Scientist: The target is a protein from a hydrothermal vent metagenome, or perhaps one domain of it, containing a class 1 helix-hairpin-helix DNA-binding motif. The site spans short helices and their adjoining loops.

Target: MKRMTNVVLSVMMFCVTPLYSGLAWSGPVNINSADALTLAKELTGIGEKKAQAIVRYRDQNGPFTNIEALTNVKGISAKIIEKNKADLNL

Starting antibody Fv: VH: EVQLVESGGGLVQPGGSLRLSCAASGFTINDYNIHWVRQAPGKGLEWVGWIKPEAGATNYADSVKGRFTISADTSKNTAYLQMNSLRAEDTAVYYCARNLVVRTGGYKPVIVFAYWGQGTLVTVSS VL: DIQMTQSPSSLSASVGDRVTITCRASQDIDDYLAWYQQKPGKAPKLLIYSADSLQSGVPSRFSGSGSGTDFTLTISSLQPEDFATYYCQQDYNSPQTFGQGTKVEIK

Colleague: All the structures and binding effects here are computed, not measured. H: and L: mark the antibody's heavy and light chains, each numbered sequentially, and unprefixed residues are the target's.

Scientist: H:N33 in CDR-H1 hydrogen-bonds to the N61 backbone. In CDR-L3, L:Y92 hydrogen-bonds to R56 and L:S94 rests against Q60. Might the H:N33->H/L:Y92->W/L:S94->H variant be expected to bind more poorly?

Colleague: Yes, poorer binding is expected, with no reliable placement on the target. Three larger side chains may crowd these contacts, though none can be singled out.

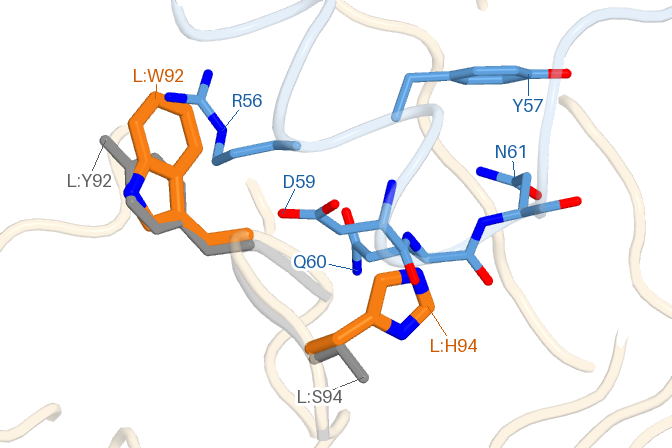
L:Y92->W and L:S94->H near R56, Q60 and N61, with old side chains gray, new ones orange and target residues blue. Only one of the repeated predictions is pictured each time, with dashes for its possible hydrogen bonds; the text counts only contacts that most of the models share.

Scientist: L:N93 in CDR-L3 only grazes R56 and Q60. True or false: L:N93->K strengthens predicted binding.

Colleague: False; it weakens, and the pose becomes uncertain. Lysine may be repelled by the positive R56.

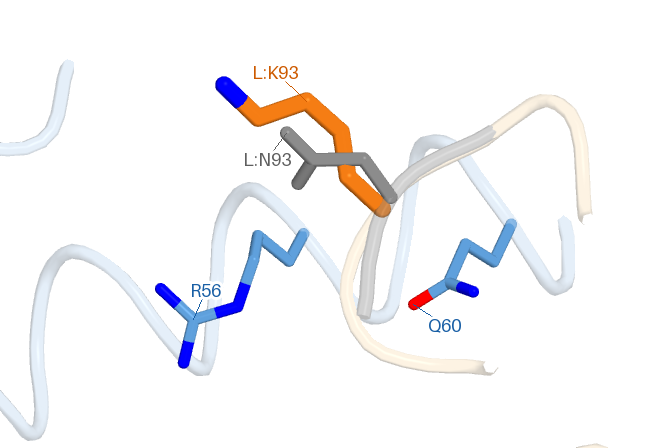
L:N93->K near R56 and Q60.

Scientist: In CDR-L1, L:D30 brushes K74 and L:Y32 lies against it. Give a verdict on L:D30->N/L:Y32->F: tighter, looser, or the same?

Colleague: Looser, by prediction, without a clear pose. Losing a negative charge and a hydroxyl probably makes the loop less attractive to lysine.

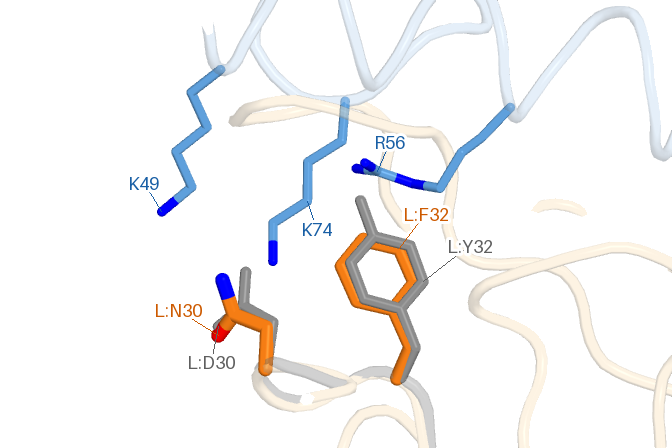
L:D30->N and L:Y32->F near K49, R56 and K74.

Scientist: Next to L:D30, L:D31 forms a salt bridge with K74. Might L:D30->T/L:D31->A be expected to bind more poorly?

Colleague: Yes, it should. Its contacts are unresolved, but it removes two carboxylates near K74, and alanine cannot form that bridge.

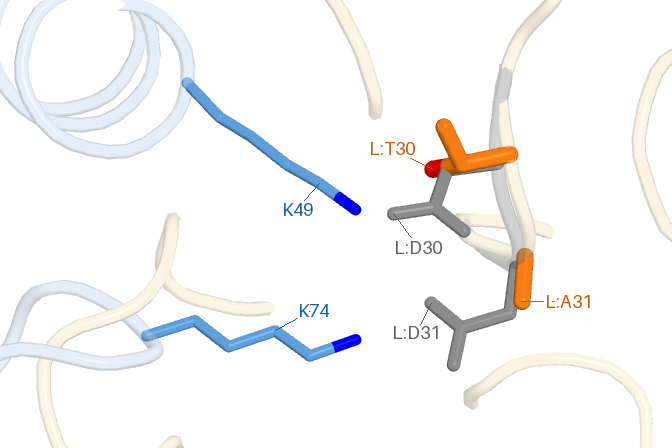
L:D30->T and L:D31->A near K49 and K74.

Scientist: H:N33 holds N61 and L:D30 skims K74, while H:Y107 in CDR-H3 has no lasting contact. True or false: H:N33->D/H:Y107->A/L:D30->G improves predicted binding.

Colleague: False; it gets weaker, with no dependable pose. Aspartate cannot donate a hydrogen bond as asparagine can, which may matter, but the other substitutions could also contribute.

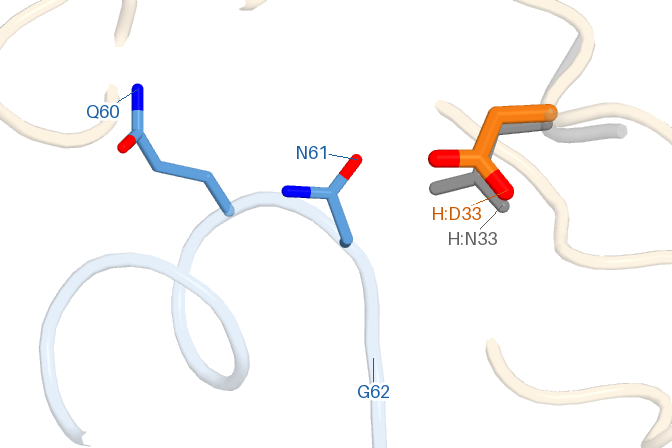
H:N33->D near Q60, N61 and G62.

Scientist: H:I111 in CDR-H3 leans on Q60 and N61, H:N33 bonds to N61, and L:Y92 to R56. Your verdict on H:N33->T/H:I111->S/L:Y92->D?

Colleague: Looser is the prediction, and the placement is unclear. All three side chains shrink and may no longer reach their partners.

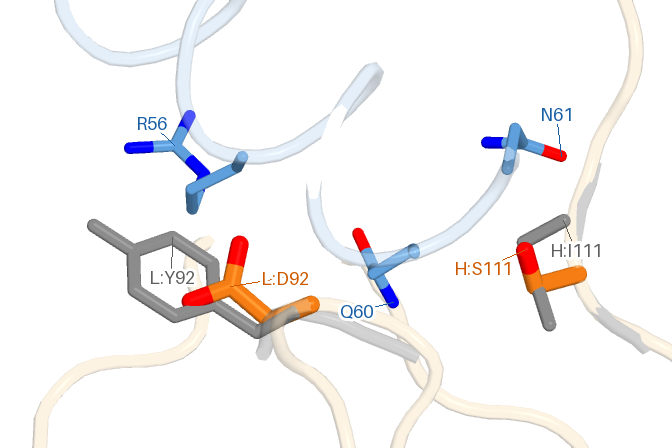
L:Y92->D and H:I111->S near R56, Q60 and N61.

Scientist: H:E54 in CDR-H2 hydrogen-bonds to T65, H:I111 meets Q60 and N61, and L:D31 pairs with K74. Might H:E54->K/H:I111->G/L:D31->K be expected to bind more poorly?

Colleague: Yes, and no convincing pose emerges. Two acids become lysines, one beside K74, so repulsion is plausible. The starting sequence remains the working design.

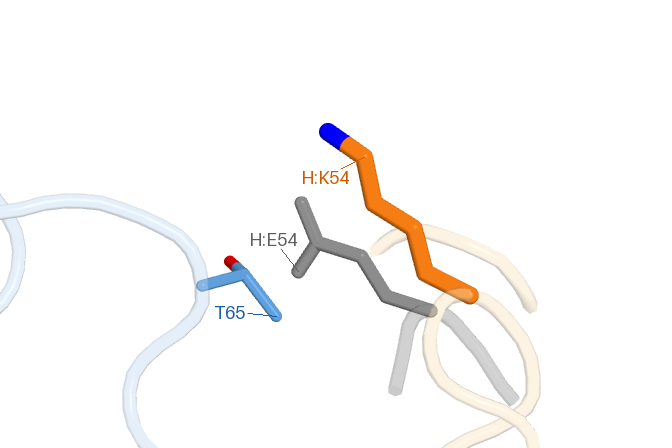
H:E54->K near T65.

Scientist: The ring of L:Y32 lies against K74. True or false: L:Y32->D strengthens predicted binding.

Colleague: True, it improves, and this becomes the working design. The aspartate forms a salt bridge with K74. With only one substitution, the gain is attributable to it, and charge pairing seems to suit this lysine better than an aromatic ring.

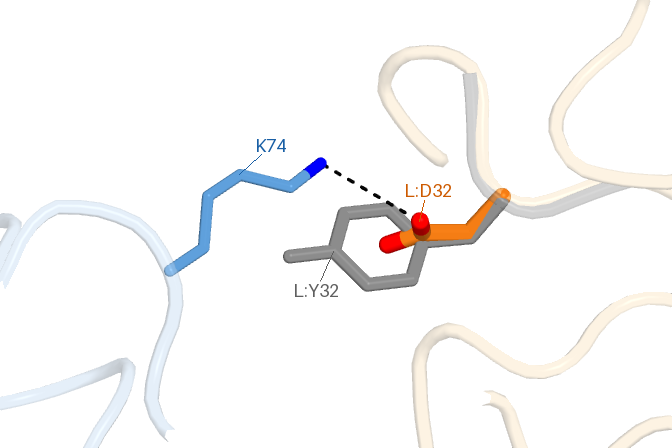
L:Y32->D near K74.

Scientist: H:G106 in CDR-H3 makes no stable contact, and L:Q96 in CDR-L3 just reaches Q60. Tighter, looser, or the same for H:G106->E/L:Q96->R?

Colleague: Tighter in the predictions, so both are carried forward. H:E106 settles against S77, while L:R96 lies along Q60 and hydrogen-bonds to its backbone and to N61. Arginine's reach and multiple donors probably suit that helix end, though the pair shares the credit.

Elsewhere, H:K108 gains a backbone hydrogen bond with T71, and H:V110 meets Y57 and N72. H:K52 and H:I111 let go of N61, and H:P109 of Y57.

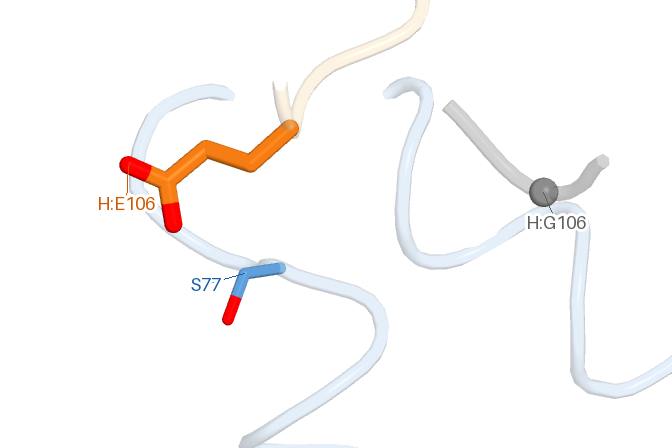
H:G106->E near S77.

Scientist: So H:K108 bonds to T71, and L:R96 to Q60 and N61. Might H:K108->Y/L:R96->Q be expected to bind more poorly?

Colleague: Yes, far more poorly, with no trustworthy pose. Glutamine hardly reached Q60 before, and a bulky tyrosine may disturb CDR-H3.

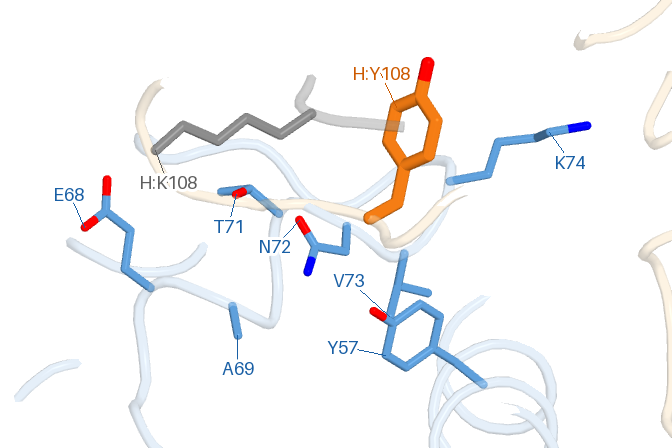
H:K108->Y near Y57, T71 and N72.

Scientist: H:N30 in CDR-H1 has no persistent contact, and L:N93 still grazes R56 and Q60. True or false: H:N30->S/L:N93->K strengthens predicted binding.

Colleague: False; it becomes much weaker and the pose is uncertain. The lysine is the likelier cause, since it was unfavorable alone.

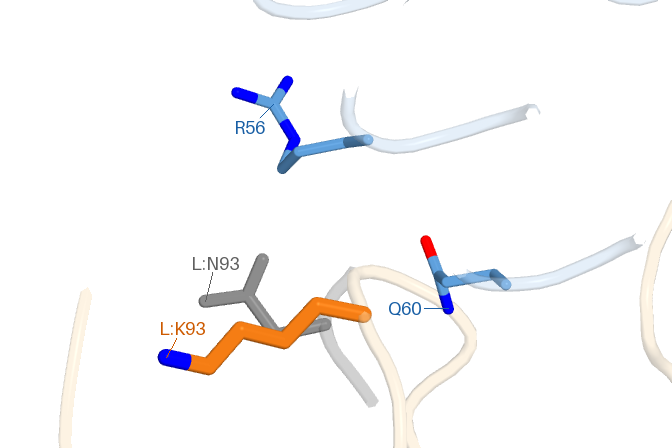
L:N93->K near R56 and Q60.

Scientist: H:N30 and the CDR-H3 residues H:P109 and H:I111 now all lack steady contacts. Your verdict on H:N30->S/H:P109->F/H:I111->G?

Colleague: Tighter, as modelled, and all three join the working design. None of the new residues holds the target, so their own contacts don't explain it. H:K108 trades its backbone-to-backbone bond for hydrogen bonds to T71 and N72, while H:V110 leaves Y57 and L:D91 loses one bond to Q60. Removing a proline and adding a glycine may let CDR-H3 settle differently.

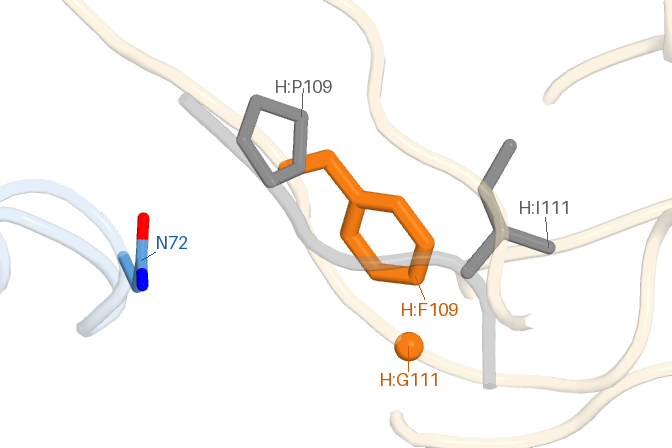
H:P109->F and H:I111->G near N72.

Scientist: H:N33 bonds to N61, L:D32 pairs with K74, and L:R96 holds Q60 and N61. Might H:N33->S/L:D32->N/L:R96->S be expected to bind more poorly?

Colleague: Yes, much more poorly, and it cannot be placed reliably. Neutral asparagine cannot form the salt bridge, and the serines are probably too short to keep those hydrogen bonds.

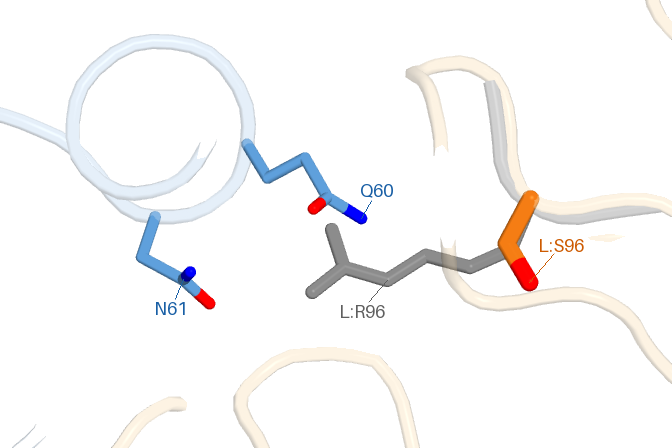
L:R96->S near Q60 and N61.

Scientist: H:Y107 now lies across G75, I76 and S77, and L:N93 remains on the fringe of R56 and Q60. True or false: H:Y107->L/L:N93->D improves predicted binding.

Colleague: False; it is far weaker. L:D93 makes a backbone hydrogen bond to Q60, but the leucine merely brushes N72. H:E106 also loses S77, and H:K108 loses T71. The tyrosine ring may help seat the whole loop, although neither substitution is isolated.

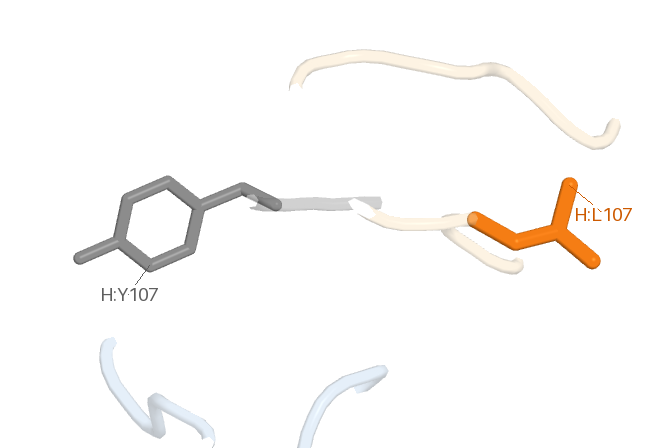
H:Y107->L, with no target residue close enough to be drawn.

Scientist: H:V110 rests on N72, L:Y92 bonds to R56, and L:R96 to Q60 and N61. Tighter, looser, or the same for H:V110->A/L:Y92->T/L:R96->Y?

Colleague: Much looser by prediction, with the pose in doubt. Alanine and threonine offer less surface, and a rigid tyrosine probably cannot reproduce arginine's bonds.

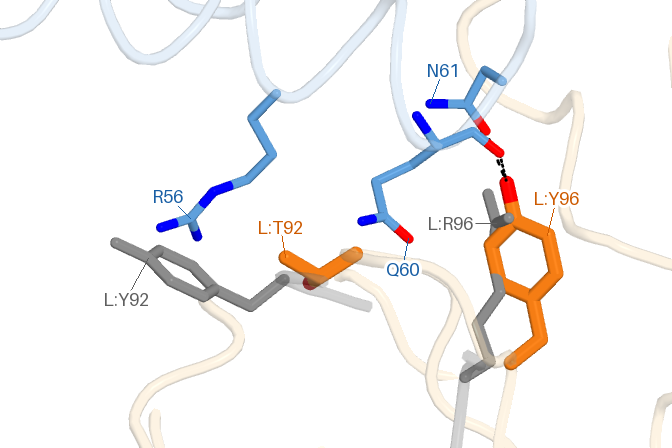
L:R96->Y and L:Y92->T near R56, Q60 and N61.

Scientist: Take just those light-chain positions, with their bonds to R56, Q60 and N61. Might L:Y92->Q/L:R96->Y be expected to bind more poorly?

Colleague: Yes, far more poorly, again without a settled pose. H:V110 is intact here, so the light-chain pair suffices for a large loss, perhaps by loosening the hold on that helix.

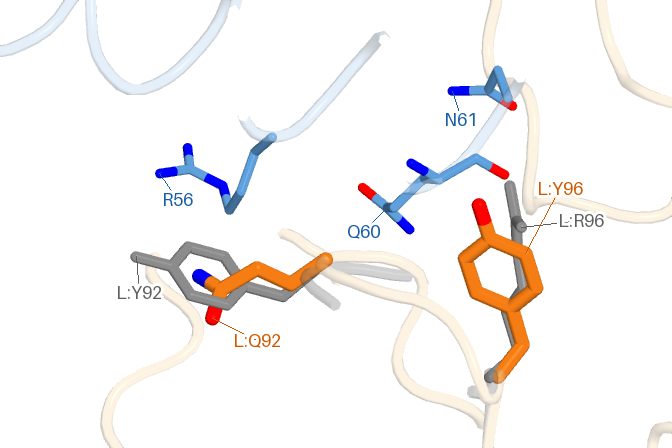
L:Y92->Q and L:R96->Y near R56, Q60 and N61.

Scientist: H:K52 in CDR-H2 touches G62 and hydrogen-bonds to the P63 backbone. L:D31 pairs with K74, and L:D91 in CDR-L3 makes a backbone hydrogen bond to Q60. True or false: H:K52->T/L:D31->Y/L:D91->N strengthens predicted binding.

Colleague: False; it drops sharply, and the contacts are unresolved. Threonine lacks lysine's reach and tyrosine cannot form a salt bridge, so either could contribute. The role of L:D91->N is unclear.

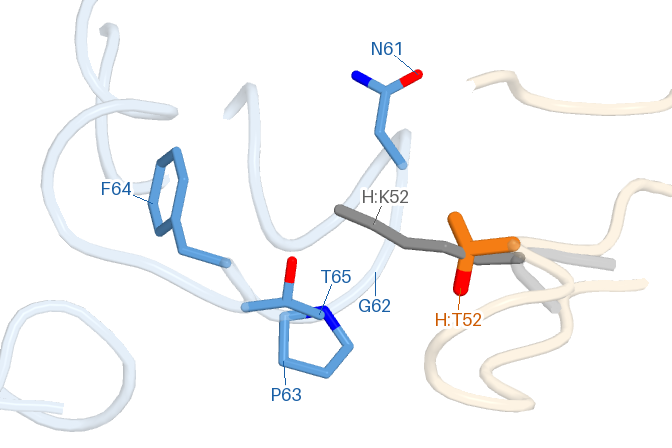
H:K52->T near N61, G62 and P63.

Scientist: Which design comes out best?

Colleague: The one carrying H:N30->S/H:G106->E/H:P109->F/H:I111->G/L:Y32->D/L:Q96->R. It is predicted to bind far better than the start, with a confidently modelled interface.

Final design: VH: EVQLVESGGGLVQPGGSLRLSCAASGFTISDYNIHWVRQAPGKGLEWVGWIKPEAGATNYADSVKGRFTISADTSKNTAYLQMNSLRAEDTAVYYCARNLVVRTGEYKFVGVFAYWGQGTLVTVSS VL: DIQMTQSPSSLSASVGDRVTITCRASQDIDDDLAWYQQKPGKAPKLLIYSADSLQSGVPSRFSGSGSGTDFTLTISSLQPEDFATYYCQQDYNSPRTFGQGTKVEIK

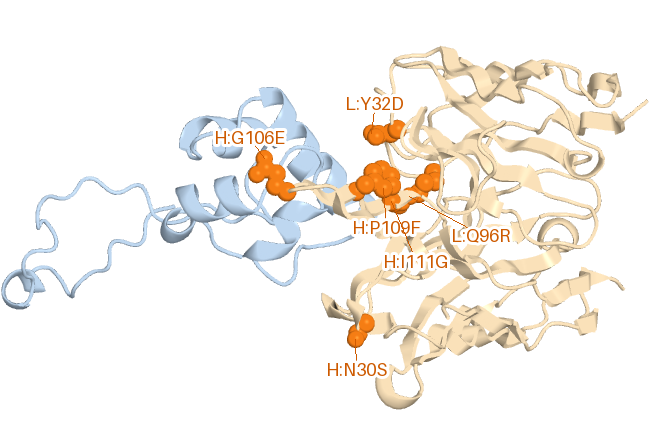
The final complex, with the target pale blue, the binder pale orange and side chains that differ from the start as orange spheres.

Scientist: What does this target want from a binder?

Colleague: The predictions favor acids facing its lysines: L:D30, L:D31 and L:D32 around K74, and H:E106 paired with K79. At Q60 and N61, they favor a long hydrogen-bond donor, L:R96, supported by H:N33, H:W50 and L:D91. H:K52 and H:E54 supply polar bonds along the P63 to T65 loop.

They also favor tyrosines at L:Y92, against R56, and H:Y107, across G75 to S77. H:K108 bonds to T71 and N72, with the small hydrophobic H:V110 alongside.

They disfavor lysine at L:N93, stripping acids from CDR-L1, and replacing H:N33, L:Y92 or L:R96. Most of those substitutions come in groups, so the clearest individual lessons are to place a negative charge beside K74 and avoid adding a positive one beside R56.